# Mutating a minibinder against a Pleosporales ABM domain

A tryptophan sits among the helices that form this binding site, with aliphatic and charged side chains around it. The target is an ABM domain-containing protein from Pleosporales, and the design is a 63-residue minibinder. Nothing here is measured: all structures and outcomes are model predictions.

Target sequence: MADSAEHVTLWCILVPCLGKEDNLREALLDLAKTVKEVESECLEYQVIESNRTPDGMPKTSFYLLERWTNESALEKHSKRDWLAIHHNLLSTEQLLVGEESIQPVKIIGGFGARSIVEAANSSN

Starting binder: MPRDESDEEDEAFLLLLEELMSALEEELARSGGGGDPRERALLEFLQRVYRRIKRAFRRRREQ

The predicted pose of the binder on its target:
């Protein structure tokens, strides 16, 4: 309980320009791989893709779920050279419609992933 | 001038990437194979960004 209250969680939205969907997907996955390899204070970094609007029309959007150990960790991330390079890539190649939306959020409950053991033991 | 400005931005970015990659390669060479794995990962990231920009830049000029 206290640990989750101290973590900083971000929900980010990125909308690719028409025709830039694959480029943005690759850029986001490359950054996520780098963050995993070099930023141990990042607890979770998920790249999520939607290919439909809520009413079923084709549209690609990307979302990030980021969880950092504390605000200091996030502040250090914000100043990393590789993040600056990533942002320069997004801008120079005009990958986004507008700007990335970044919203602090909290995970207030639920569960993350059911283990393979739990799934196998559940015969429901 | 948006097209000329975009070409200048791509060229400036490619040069920056080349300088950063060269600096990391020198650091890794000085380490004699015992270098920081984070530097290796960063070099690989920069190489992927560099290749992506070069390919996109070339495609725009050929269209």
């Amino acid at each position: 309980m206290a640990d989750s209250a101290e973590h900083v969680t971000l929900w980010c939205i990125l909308v690719p320009c028409l025709g830039k969907e694959d480029n943005l997907r690759e850029a986001l996955l490359d950054l996520a791989k780098t963050v995993k390899e070099v930023e141990s204070e990042c607890l979770e970094y998920q790249v999520i893709e939607s290919n439909r609007t809520p009413d079923g029309m084709p549209k690609t959007s990307f979302y990030l779920l980021e969880r950092w150990t504390n605000e200091s960790a996030l502040e250090k991330h914000s100043k990393r050279d590789w993040l600056a390079i990533h942002h320069n890539l997004l801008s120079t190649e005009q990958l986004l419609v507008g700007e990335e939306s970044i919203q602090p959020v909290k995970i207030i409950g639920g569960f993350g992933a059911r283990s393979i053991v739990e799934a196998a033991n559940s015969s429901n | 001038m948006p097209r000329d400005e975009s070409d200048e931005e791509d060229e400036a970015f490619l040069l920056l990437l080349e300088e950063l990659m060269s600096a990391l390669e020198e650091e890794l060479a000085r380490s004699g194979g015992g270098g920081d794995p984070r530097e290796r990962a960063l070099l690989e990231f920069l190489q992927r960004v560099y290749r992506r920009i070069k390919r996109a830049f070339r495609r725009r000029r050929e269209q």

The tryptophan is the target's W82, and the binder meets the site with two helices. Each variant is built on and compared with the baseline, the best design so far.

## R to F at position 38

The binder's R38, in helix 2, rests against the target's V38. Basically, the mutation to F moves predicted binding nowhere, and the baseline stays. The ring keeps V38 and adds the target's R80 and W82, but the binder's F13 and L20 lose touch with the target's I85, which may cancel any benefit.

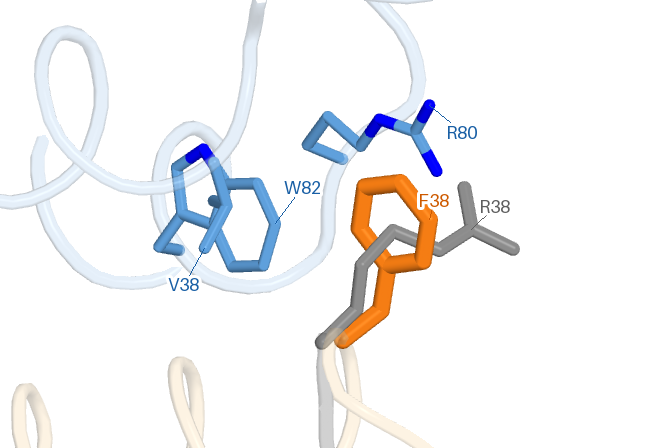
R to F at position 38, with the old binder laid onto the new pose: old side chain gray, new one orange, and target V38, R80 and W82 blue. Dashes in these pictures mark polar contacts in a single prediction; the text counts only contacts that most of the models share.

## E to Y at position 9 and R to V at position 52

The binder's E9, in helix 1, grazes the target's T92. Its R52, in helix 2, forms salt bridges with the target's E26 and D30. For this pair, the model expects binding to fall sharply. It cannot place the variant reliably, so contacts offer no explanation, and neither mutation can be blamed alone.

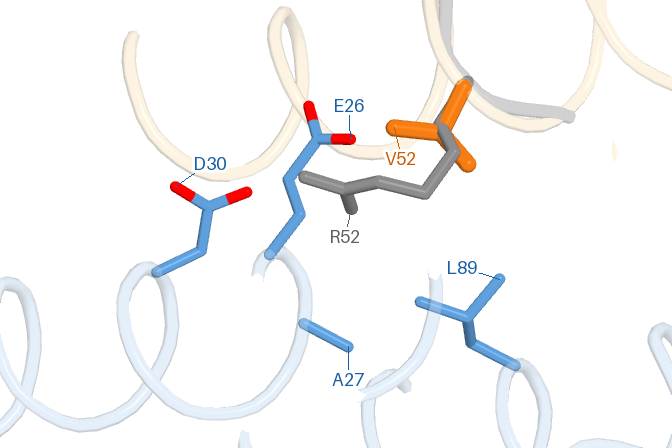
R to V at position 52, with target E26, A27, D30 and L89.

## F to H at position 45 and I to K at position 53

In helix 2, F45 lies against the target's D30, T34 and W82, and I53 against its L89 and E93. The predicted outcome, relative to the baseline, is a large loss, with no trustworthy pose. Both mutations put polar groups where hydrophobic ones were packed, a plausible cost, though their shares cannot be separated.

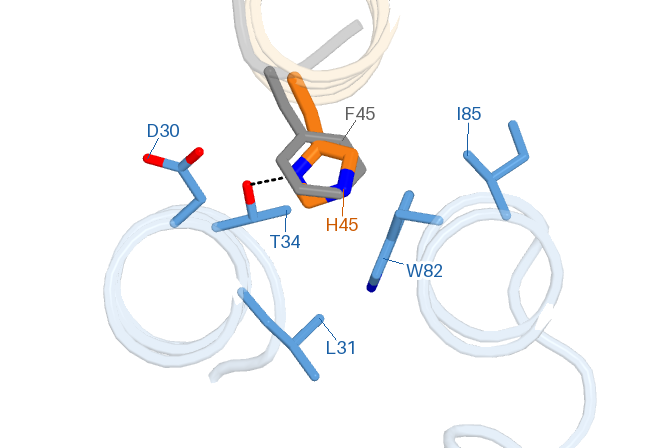
F to H at position 45, with target D30, L31, T34, W82 and I85.

## L to F at position 20

The binder's L20, in helix 1, touches the target's I85. Predicted binding goes essentially nowhere with F, so L remains. The ring keeps I85 and reaches the target's D81, but a nonpolar ring probably gains little beside a carboxylate.

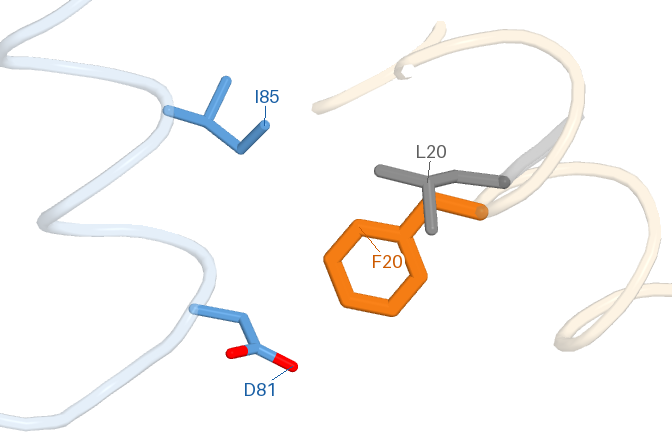
L to F at position 20, with target D81 and I85.

## I to N at position 53

Here I53, the binder's contact with target L89 and E93, changes alone. The model expects binding to drop steeply and finds no dependable pose. The likely reason is that a polar side chain cannot replace isoleucine's hydrophobic packing against L89, which also fits the variant carrying K here.

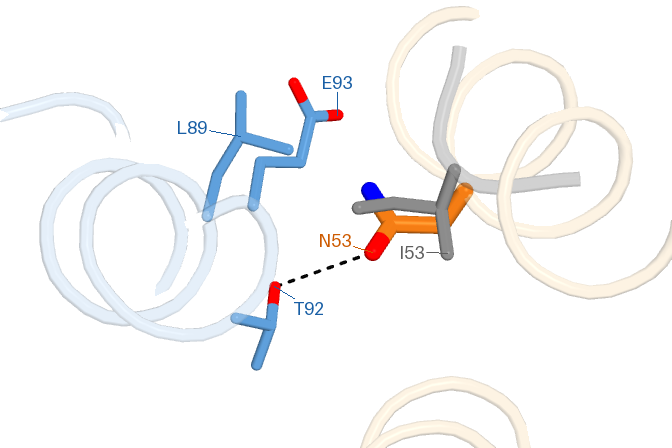
I to N at position 53, with target L89, T92 and E93.

## F to D at position 45

The binder's F45 spans the target's D30, T34 and W82. Against the baseline, the predicted result for D is a heavy loss, and the binder's placement becomes uncertain. Aspartate removes the large nonpolar surface and brings negative charge near D30. Lost hydrophobic packing could also explain the variant carrying H here.

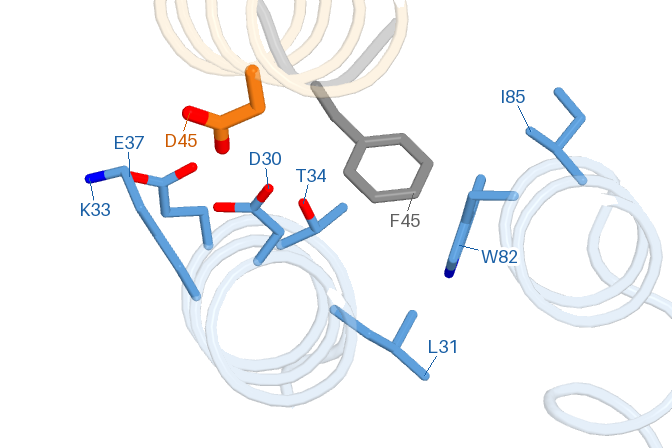
F to D at position 45, laid onto the earlier design's pose, with target D30, L31, K33, T34, E37, W82 and I85.

## A to K at position 41

The binder's A41, in helix 2, sits against the target's E37. Basically, K leaves predicted binding where it is and is not kept. Despite their opposite charges, K41 and E37 touch without forming a salt bridge. A new hydrogen bond from the binder's R38 to the backbone of target V38 brings no evident benefit.

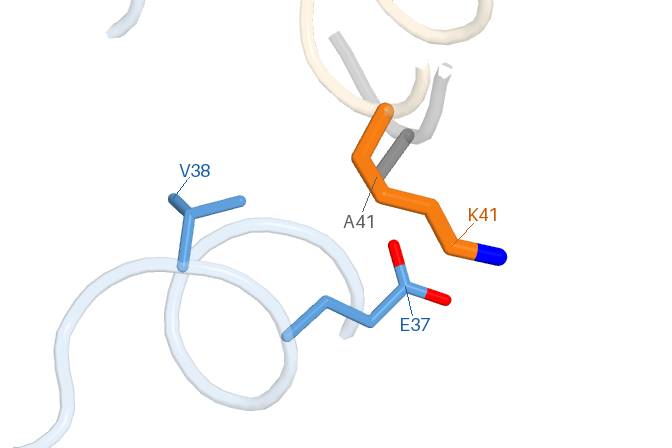
A to K at position 41, with target E37 and V38.

## E to M at position 9

The binder's E9 only brushes the target's T92. For M, the model expects binding to hold, and the baseline is unchanged. Methionine settles more fully against T92, while the binder's L42 loses the target's V38, perhaps an even trade.

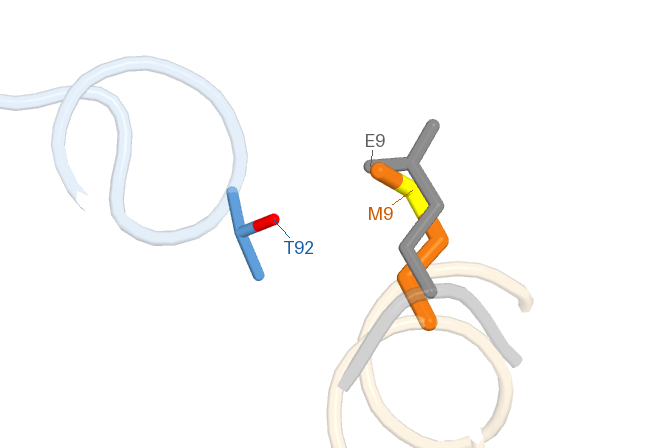
E to M at position 9, with target T92.

## A to S at position 41

The binder's A41 offers the target's E37 only a methyl group. The predicted outcome for S is a gain over the baseline, and this mutation is carried forward. Serine keeps the contact and adds a hydrogen bond to E37. Its short side chain probably holds the donor in place, where the long, flexible lysine made no such bond.

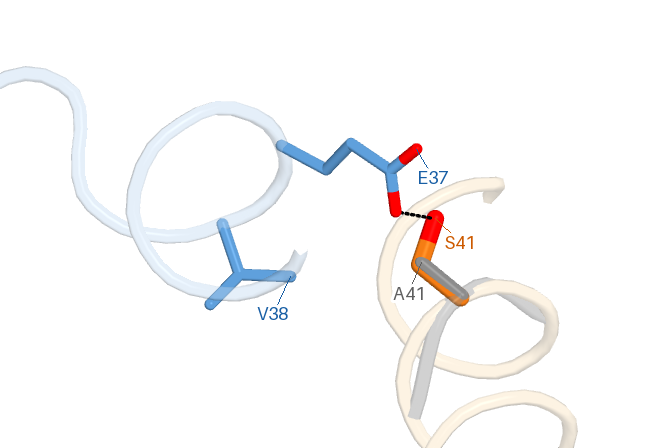
A to S at position 41, with target E37 and V38.

## L to R at position 42

The binder's L42, in helix 2, nestles against the target's V38 and W82. The mutation to R pushes predicted binding downward and is discarded. Arginine keeps W82 and forms a salt bridge with the target's D81, but loses V38. This nonpolar patch seems to suit a compact hydrophobe better than a charge.

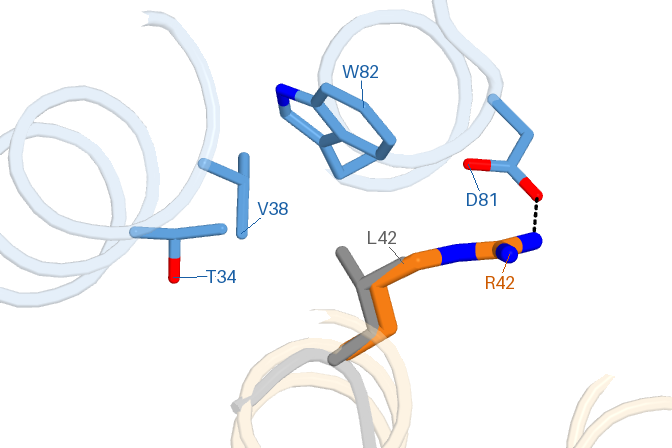
L to R at position 42, with target T34, V38, D81 and W82.

## E to Q at position 9 and L to R at position 42

The binder's E9 skims target T92, while L42 meets target V38 and W82. For the pair, the model expects binding to fall, so neither is kept. Q9 still scarcely reaches T92, and R42 retains only W82. Since R42 alone also sets the design back, it is the likelier cause.

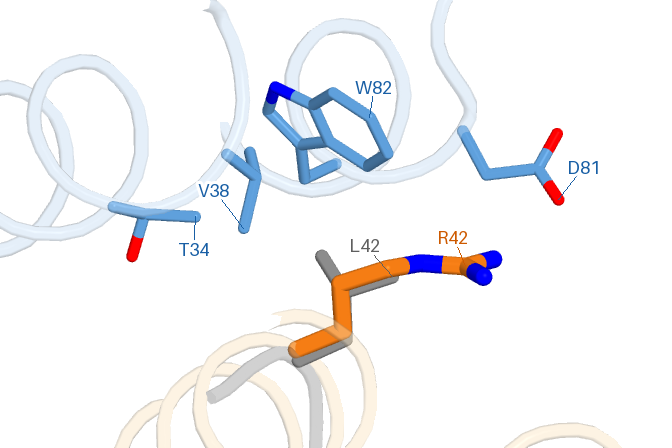
L to R at position 42 in the double variant, with target T34, V38, D81 and W82.

## L to D at position 16

The binder's L16, in helix 1, makes only glancing contact with the target's I85. Compared with the baseline, the predicted result is a wash, and L stays. D16 has no lasting target contact, suggesting a peripheral position. Elsewhere, contacts shift both ways: the binder's F13 loses target L89 and T92, while F45 gains target L31.

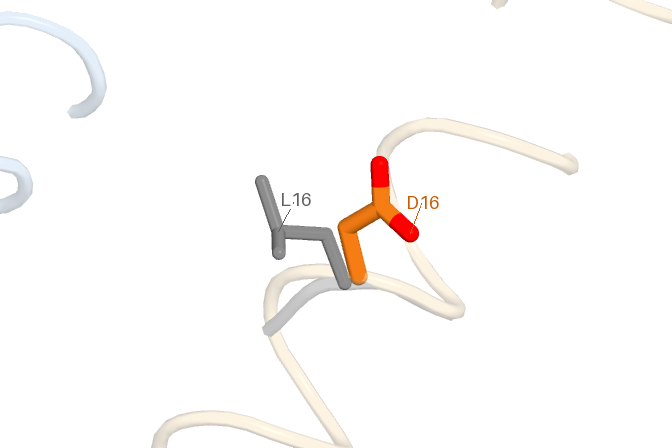
L to D at position 16, with the old binder laid onto the new pose and no target residue close enough to draw.

## L to Y at position 20

The binder's L20 leans on the target's I85. Basically, Y has no net effect on predicted binding, and the baseline stands. Tyrosine keeps I85 and hydrogen-bonds to the target's D81. That bond may merely replace ones to water, and as with F, reaching D81 earns nothing.

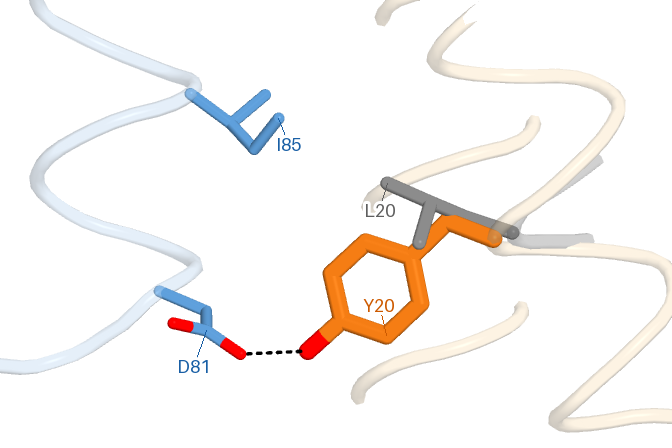
L to Y at position 20, with target D81 and I85.

## R to M at position 52

In the current baseline, R52 lies along the target's E26 and forms a salt bridge with its D30. For M, the model expects binding to rise, and the variant becomes the baseline. Methionine gives up the bridge, keeps E26 and reaches the target's A27 and L89. Nonpolar packing apparently outweighs the charge pair. The earlier valine may have been too short or too poor a helix former, though its partner mutation clouds that comparison.

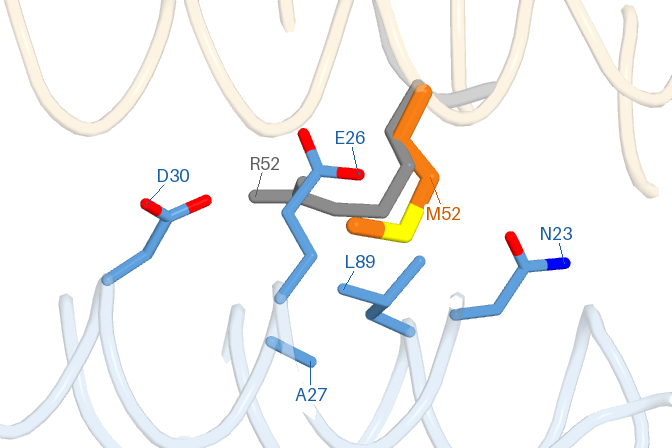
R to M at position 52, with target N23, E26, A27, D30 and L89.

## L to R at position 42, with M52 present

The binder's L42 still contacts target V38 and W82. The predicted outcome for R on this baseline is a large loss, so leucine stays. R42 again touches only W82, consistent with a poor fit for charge here. The contacts do not explain why the penalty is greater this time.

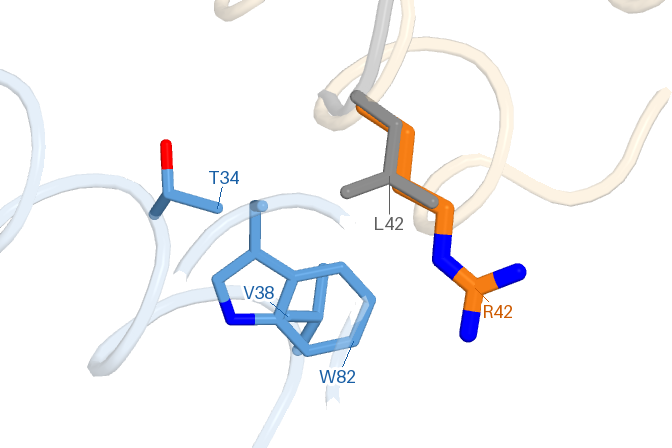
L to R at position 42 in the M52 design, with target T34, V38 and W82.

## S to Q at position 6 and A to E at position 56

The binder's S6, in helix 1, has no stable target contact, and A56, in helix 2, just grazes the target's E93. Together, the mutations push predicted binding upward, and both are kept. Q6 hydrogen-bonds to the target's Q94 and the backbone of T92, and E56 to the target's N23. The binder's M52 and R55 also gain contact with N23. Longer polar side chains plausibly extend the interface, but neither mutation can be credited alone.

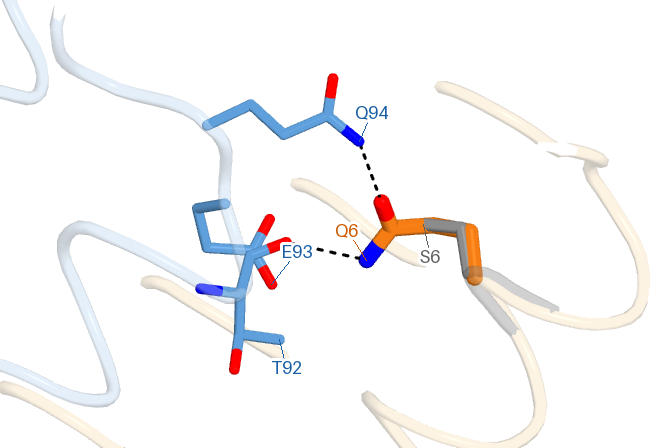
S to Q at position 6, with target T92, E93 and Q94.

## The resulting design

The best design carries Q6, S41, M52 and E56. It is predicted to bind far better than the start, with a confidently modelled interface.

Final binder: MPRDEQDEEDEAFLLLLEELMSALEEELARSGGGGDPRERSLLEFLQRVYRMIKREFRRRREQ

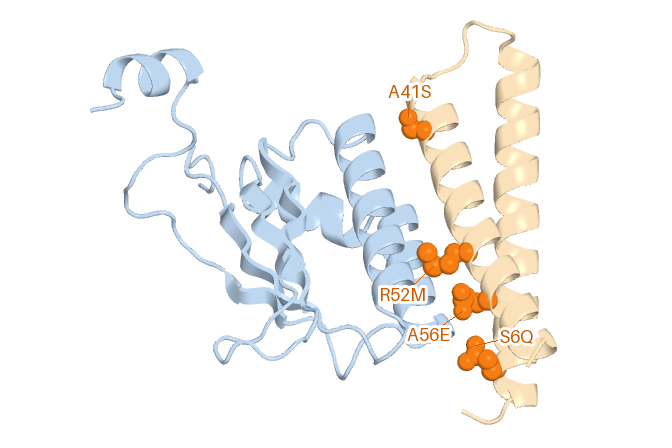
The whole final complex, with the target pale blue, the binder pale orange and side chains that differ from the start as orange spheres.

## What this target wants

The predictions favor a hydrophobic core against the target's W82, I85 and L89. On the binder, that means a large nonpolar ring at 45, aliphatic side chains at 42 and 53, and a long nonpolar one such as methionine at 52. The binder's F13, L17, L46 and V49 also pack here, though none is tested by mutation.

Around that core, the predictions favor hydrogen bonds: a small donor at binder position 41 for target E37 and, as a pair, Q6 and E56 reaching target T92, Q94 and N23. The binder's R48, R55 and R60 form modelled salt bridges with target D30, E26 and E93, respectively, but these are also untested.

Avoid arginine at binder position 42 and polar or charged replacements at 45 and 53. Expect little from the substitutions tried singly at 9, 16, 20 and 38, where added or shifted contacts leave predicted binding about the same.